# Shaping a minibinder against bacterial adenylate kinase

A lone phenylalanine stands out among the arginines, aspartates and glycines at this site on bacterial adenylate kinase, the enzyme that transfers phosphate between adenine nucleotides. Facing it is a helical minibinder of 92 residues. Every structure and binding outcome here is a computed prediction, and none comes from an assay.

Target sequence: MNILMFGPNGSGKGTQGSLIKGKYNLAHIESGGIFREHIGQGTELGKKAKEYIDRGDLVPDDVTIPMVLETLKDKGKDGWLLDGFPRNMVQAQKLWEALQEAGMKLDYVVEILLPRETAKNRIMGRRLCVNDPNHPNNIFIDAIKPNGDKCRVCGGDLKSRADDQDEGAINKRHDIYYDTTTGTLAAAYFYKDLAAKGQTKYIELNGEGSIDSIKQTLLNQLP

Starting binder: MPDFTAVLDFLDQVFEEMEIDDEPFRELRRILRELARAWEEGDEDRVDELLERAREILRRLEGSSGAERPAVRFIRILADLFLRAVERVRRQ

Each variant makes a few replacements in the parent sequence, the best binder so far, and is compared with it.

## The faces of helices 1 and 4

Problem: How does E16K/F74L, in binder helices 1 and 4, affect predicted binding?

Solution: Computed binding goes down sharply. Binder Glu16 pairs with target Arg173 and hydrogen-bonds to Asn9, while binder Phe74 rests against target Phe35, Arg36 and Ile39. The variant has no reliable pose, perhaps because lysine repels the arginine and leucine covers less surface.

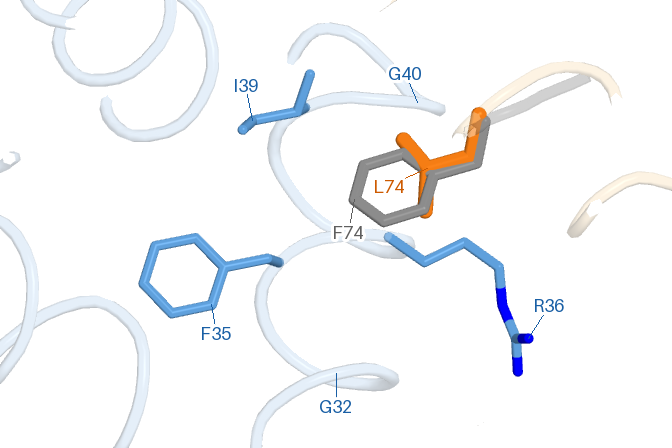
F74L laid onto the parent's pose near target Phe35, Arg36 and Ile39, with the old side chain gray, the new one orange and target residues blue. Here and below, any dashes link polar atoms that lie close in one sampled model; some don't hold up in repeat predictions, and the text doesn't count them.

Problem: What follows from E17H/R33H/L78I, spread over three helices?

Solution: The variant ranks far lower, with its placement uncertain. Binder Glu17 normally hydrogen-bonds to target Ser31 and the Gly32 backbone and pairs with Arg87. Binder Arg33 pairs with target Asp163, and binder Leu78 meets target Ile39. The histidines probably sacrifice both salt bridges.

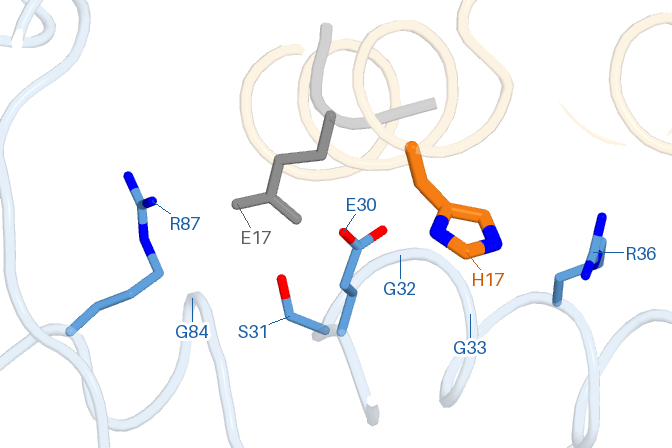
E17H beside target Ser31, Gly32 and Arg87.

Problem: Where does Q13D/A71Q/R88Y rank?

Solution: It falls far below the parent sequence and has no convincing pose. Binder Gln13 hydrogen-bonds to target Arg87, binder Ala71 grazes target Arg36, and binder Arg88 holds target Asp54. Aspartate might suit an arginine, but it is shorter than glutamine, and tyrosine cannot replace a salt bridge.

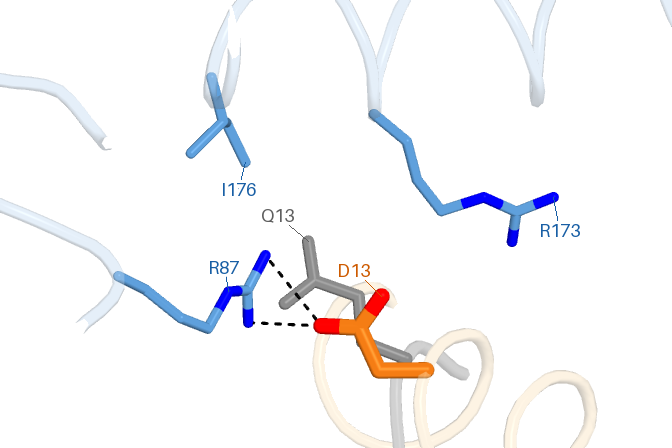
Q13D with target Arg87, Arg173 and Ile176.

Problem: What do the aromatic replacements P2W/Q13Y/D21Y do?

Solution: They are expected to reduce affinity greatly. Binder Pro2 lies against target Gly56, and binder loop residue Asp21 pairs with target Arg161. No dependable pose emerges. Losing that charge pair, or crowding target Arg87 with tyrosine at binder position 13, could contribute.

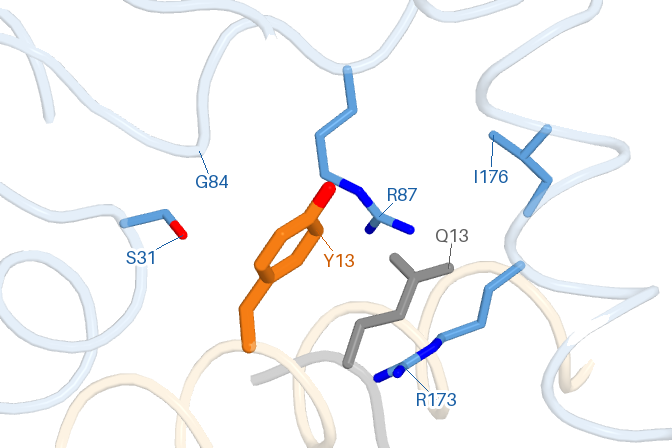
Q13Y near target Ser31, Gly84 and Arg87.

Problem: How does E16D/E17V/L81F fare?

Solution: Computed binding drops steeply, leaving the pose unresolved. Binder Asp16 keeps its charge, but valine cannot reproduce the side-chain hydrogen bonds of binder Glu17. Phenylalanine also adds bulk where binder Leu81 meets target Lys50, Ile53 and Asp54.

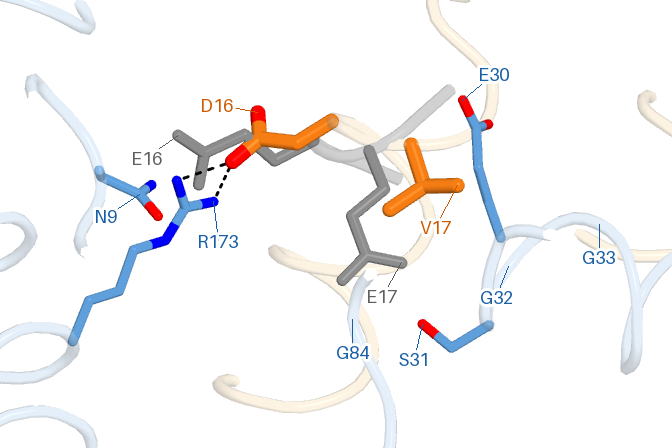
E17V and E16D near target Asn9, Ser31, Gly32 and Arg173.

Problem: What happens with E16A/A71G/L78N?

Solution: The variant ranks much lower and cannot be placed with confidence. Alanine removes the acid facing target Arg173, glycine may loosen binder helix 4, and asparagine makes the partner of target Ile39 polar. Their separate effects are unknown.

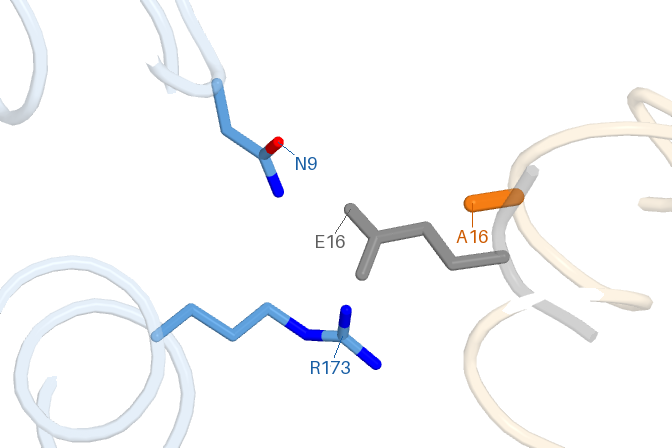
E16A laid onto the parent's pose beside target Asn9 and Arg173.

## The binder's N-terminal end and helix 2

Problem: How do the tyrosines of F4Y/R29Y affect the ranking?

Solution: The variant ranks lower. Binder Phe4 leans on target Gly56, and binder Arg29 sits near the like charge of target Arg173. Removing that repulsion could be useful, yet the pose becomes uncertain, and the contacts do not explain why.

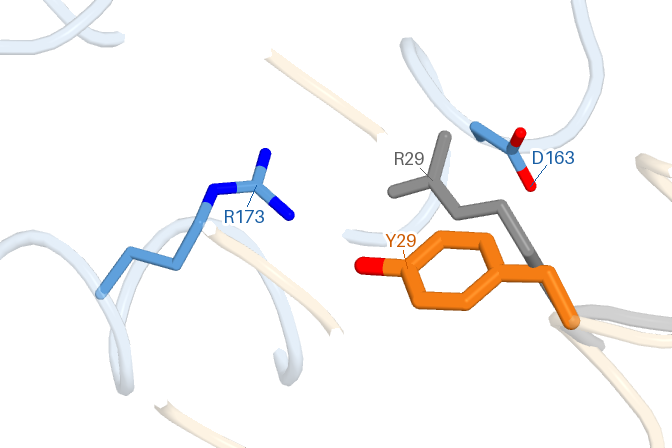
R29Y near target Asp163 and Arg173.

Problem: What is the effect of F4H/D12N, both in helix 1?

Solution: A large loss of affinity is predicted, with no trustworthy pose. Histidine brings a more polar ring to the spot facing target Gly56. Asparagine resembles binder Asp12 in shape but lacks the charge for its salt bridge with target Arg173.

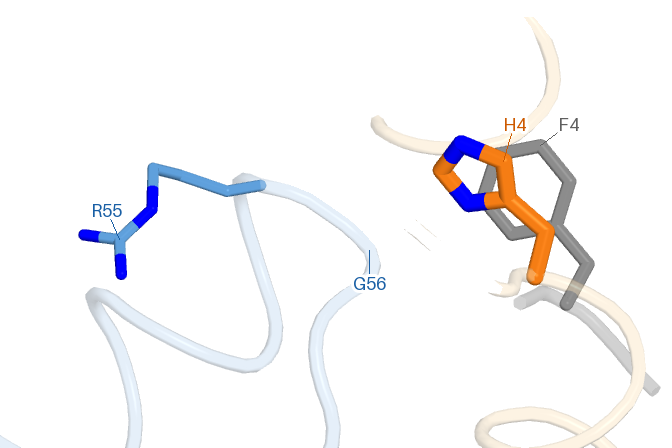
F4H beside target Arg55 and Gly56.

## Around the target's Ser31, Phe35 and Arg87

Problem: Where does V7I/Q13N/F74D leave the design?

Solution: Computed binding goes down, and the placement is doubtful. Isoleucine enlarges binder Val7 against target Asp57 and Leu58, while asparagine shortens the reach toward target Arg87. Aspartate puts a charge where binder Phe74 covers target Phe35 and Ile39, a likely mismatch.

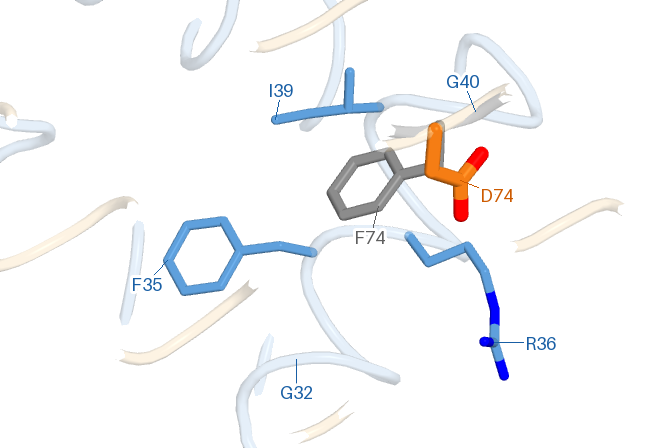
F74D laid onto the parent's pose near target Phe35, Arg36 and Ile39.

Problem: What comes of Q13H/D21E, in helix 1 and the following loop?

Solution: The pair is expected to enhance affinity, and it becomes the parent sequence. Binder His13 trades glutamine's hydrogen bond to target Arg87 for one to the Gly84 backbone and nestles against both residues. Binder Glu21 preserves the salt bridge with target Arg161.

Elsewhere, binder Arg73 gains a hydrogen bond to the target's Gly40 backbone, while binder Glu17 loses its pairing with target Arg87 and lies near Asp83, a like charge. A compact ring that can hydrogen-bond may suit this spot, though neither replacement is tested alone.

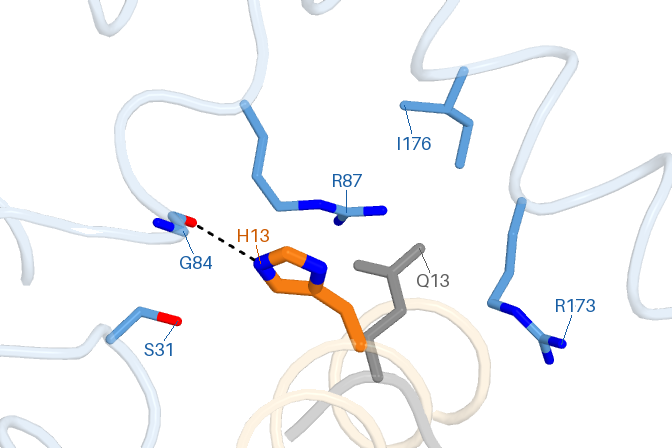
Q13H with target Ser31, Gly84 and Arg87.

Problem: How does E17D/R33F/R88M compare with this parent sequence?

Solution: It ranks lower. Binder Asp17 still hydrogen-bonds to target Ser31 but misses the Ser31 and Gly32 backbone, suggesting that length matters. Binder Phe33 touches target Ala169 and Lys172 but gives up the pairing with Asp163. Binder Met88 only brushes target Asp54, which arginine holds by a salt bridge and a backbone hydrogen bond.

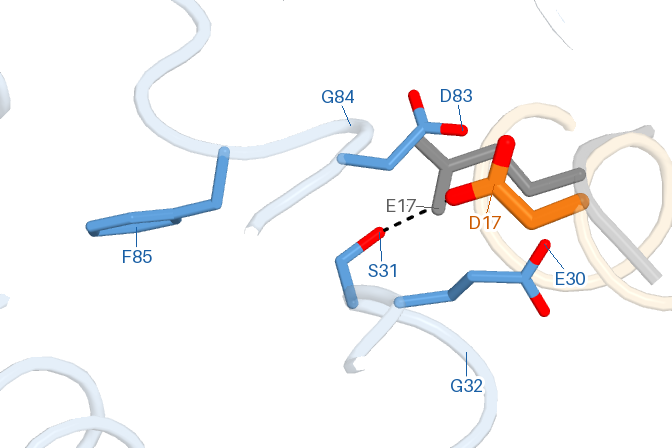
E17D near target Ser31, Gly32 and Asp83.

## The patch at the target's Ile53 and Leu58

Problem: What does V7R/I77Y, in helices 1 and 4, do to predicted affinity?

Solution: It reduces it greatly, and no firm pose remains. Binder Val7 fits against target Gly56, Asp57 and Leu58, where a long, charged arginine may be hard to accommodate. Binder Ile77 only skims target Ile39 and Lys50, so the tyrosine's part is unclear.

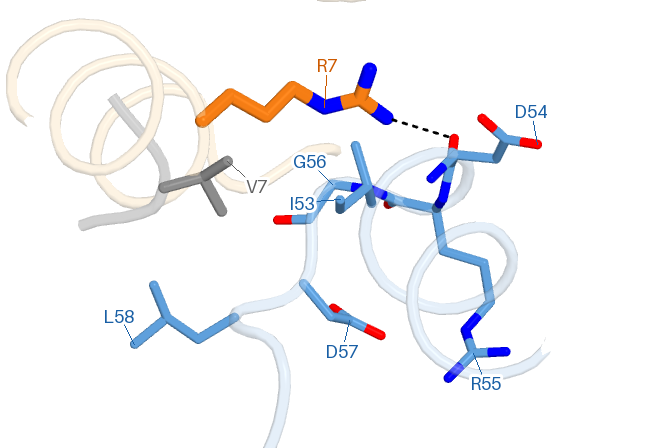
V7R beside target Gly56, Asp57 and Leu58.

Problem: What does F10W/I77Y/L81A do in the same two helices?

Solution: Computed binding goes up substantially, and all three replacements enter the parent sequence. Binder Trp10 keeps phenylalanine's contacts with target Phe35 and Leu58 and extends to Ile53. Binder Tyr77 settles against target Ile53 and Asp54 and hydrogen-bonds to the aspartate. Binder Ala81 retains only target Ile53 of leucine's partners, possibly making room for the larger rings.

Binder Glu16 also regains its hydrogen bond to target Asn9, while binder Pro2 and Phe4 leave target Gly56. Tyr77 appears in both this variant and the previous one, so its value probably depends on the accompanying replacements.

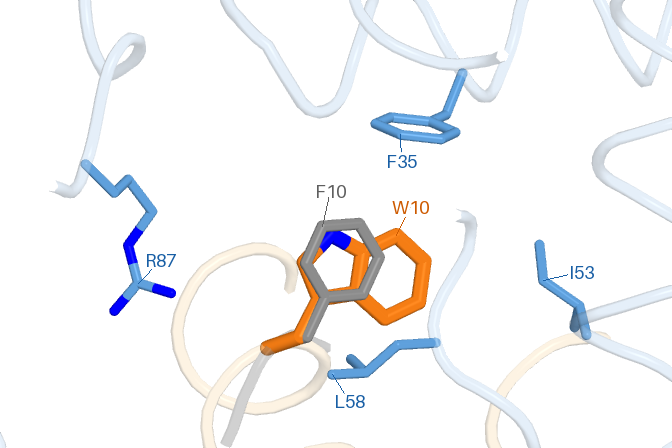
F10W with target Phe35, Ile53 and Leu58.

## The charged rim

Problem: How does E16D/M18F/S65P, in helix 1 and a loop, perform?

Solution: Computed binding is essentially unchanged, so the parent sequence stays. Binder Asp16 keeps the hydrogen bond to target Asn9 and adds a salt bridge with Arg173. Binder Phe18 extends methionine's contact with target Gly32 to Gly33 and Arg36, while binder position 65 still makes no lasting contact. Extra contacts need not raise predicted affinity.

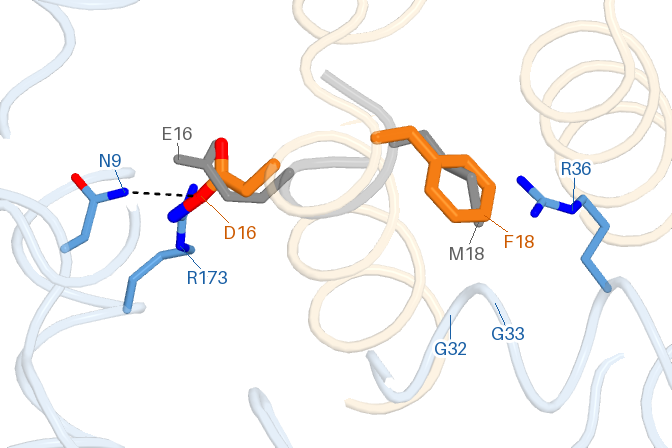
M18F and E16D near target Asn9, Gly32, Arg36 and Arg173.

Problem: What is the result of R26Y/R29Q/A71T, in helices 2 and 4?

Solution: The variant ranks about level and is not carried forward. Replacing the binder's arginines removes repulsion from target Arg161 and Arg173. Binder Tyr26 hydrogen-bonds to target Arg161, and binder Thr71 to target Arg36. However, binder positions 26 and 30 lose their salt bridges with target Asp163, so gains and losses may cancel.

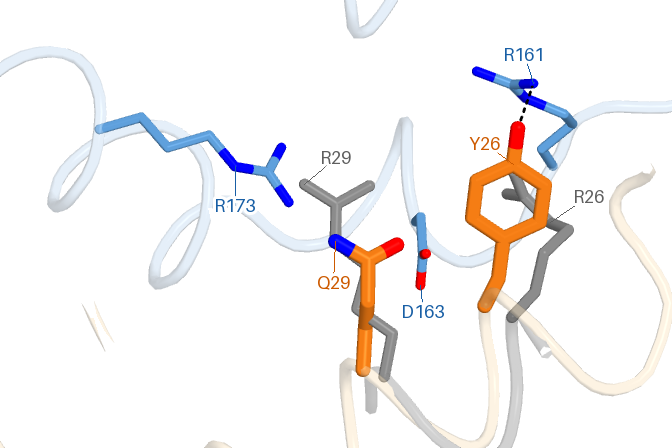
R26Y and R29Q with target Arg161, Asp163 and Arg173.

Problem: How does R33E/F74Y change the prediction?

Solution: It is expected to reduce affinity. Binder Glu33 trades contact with target Ala169 and repulsion from Arg173 for a salt bridge with Lys172. Binder Tyr74 keeps target Phe35 and Arg36 but loses Ile39, perhaps because its hydroxyl suits that nonpolar surface poorly.

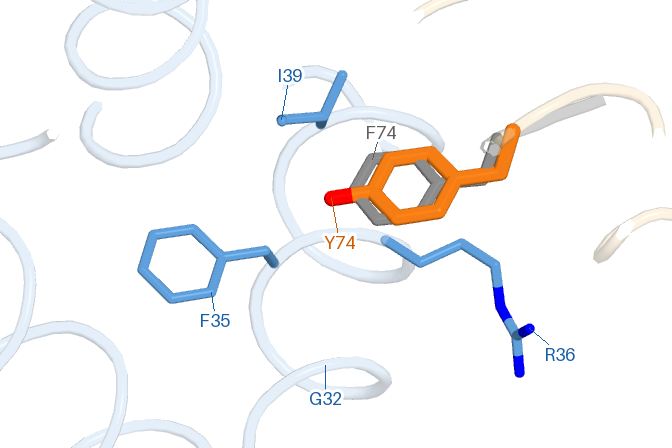
F74Y beside target Phe35, Arg36 and Ile39.

## From the target's Ser31 to Asp54

Problem: Where does E17Q/F74W rank?

Solution: It ranks below the parent sequence. Binder Gln17 loses glutamate's hydrogen bonds to target Ser31 and Gly32 and makes only glancing contact, whereas binder Trp74 keeps the same partners as phenylalanine. This suggests that the carboxylate matters, although tryptophan's bulk could also contribute.

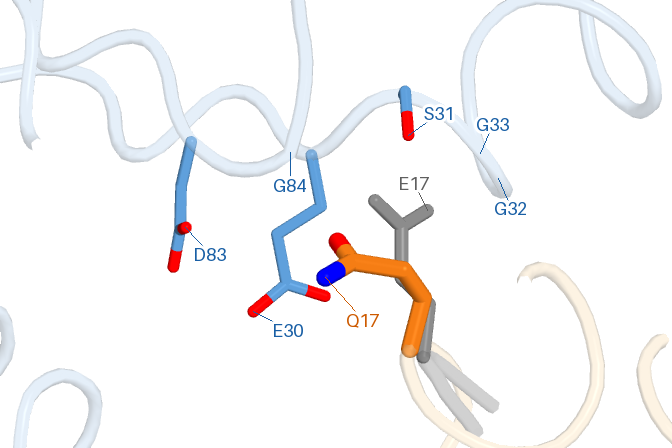
E17Q near target Ser31, Gly32 and Asp83.

Problem: What follows from A6M/W10H/Y77H, in helices 1 and 4?

Solution: Computed binding goes down heavily, with no credible pose. Methionine adds bulk where binder Ala6 meets target Leu58. The histidines are smaller and more polar than binder Trp10 and Tyr77, and probably cover target Ile53 and its neighbours less well.

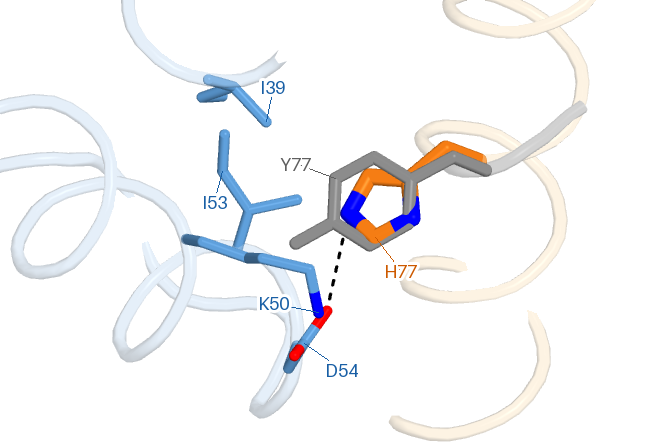
Y77H with target Ile39, Lys50, Ile53 and Asp54.

## What the target wants

The best design carries F10W/Q13H/D21E/I77Y/L81A. It ranks far higher than the starting binder and has a confidently predicted interface.

Final binder: MPDFTAVLDWLDHVFEEMEIEDEPFRELRRILRELARAWEEGDEDRVDELLERAREILRRLEGSSGAERPAVRFIRYLADAFLRAVERVRRQ

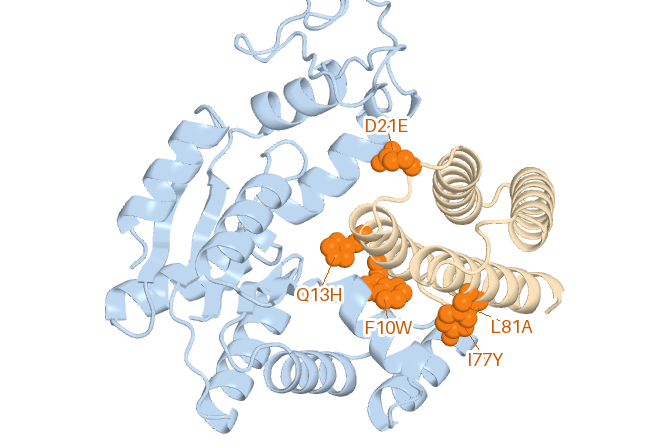
The whole final complex, with the target pale blue, the binder pale orange and side chains that differ from the start as orange spheres.

The predictions favor aromatic cover for the target's Phe35, Ile39, Ile53 and Leu58. The binder supplies it with Trp10, Phe74 and Tyr77, flanked by the small Ala6, Val7 and Ala81. At the polar centre, they favor binder His13 against target Gly84 and Arg87, and binder Glu17 reaching the Ser31 and Gly32 backbone. At the rim, they favor acids at binder positions 12, 16 and 21, facing target Arg173, Asn9 and Arg161. Binder positions 18, 26 and 29 appear more tolerant.

The predictions argue against replacing binder Glu17 or Phe74, since every variant that does so ranks lower. They also disfavor arginine at binder position 7 and histidines at 10 and 77. Because replacements always come in groups, these preferences for individual positions remain inferences.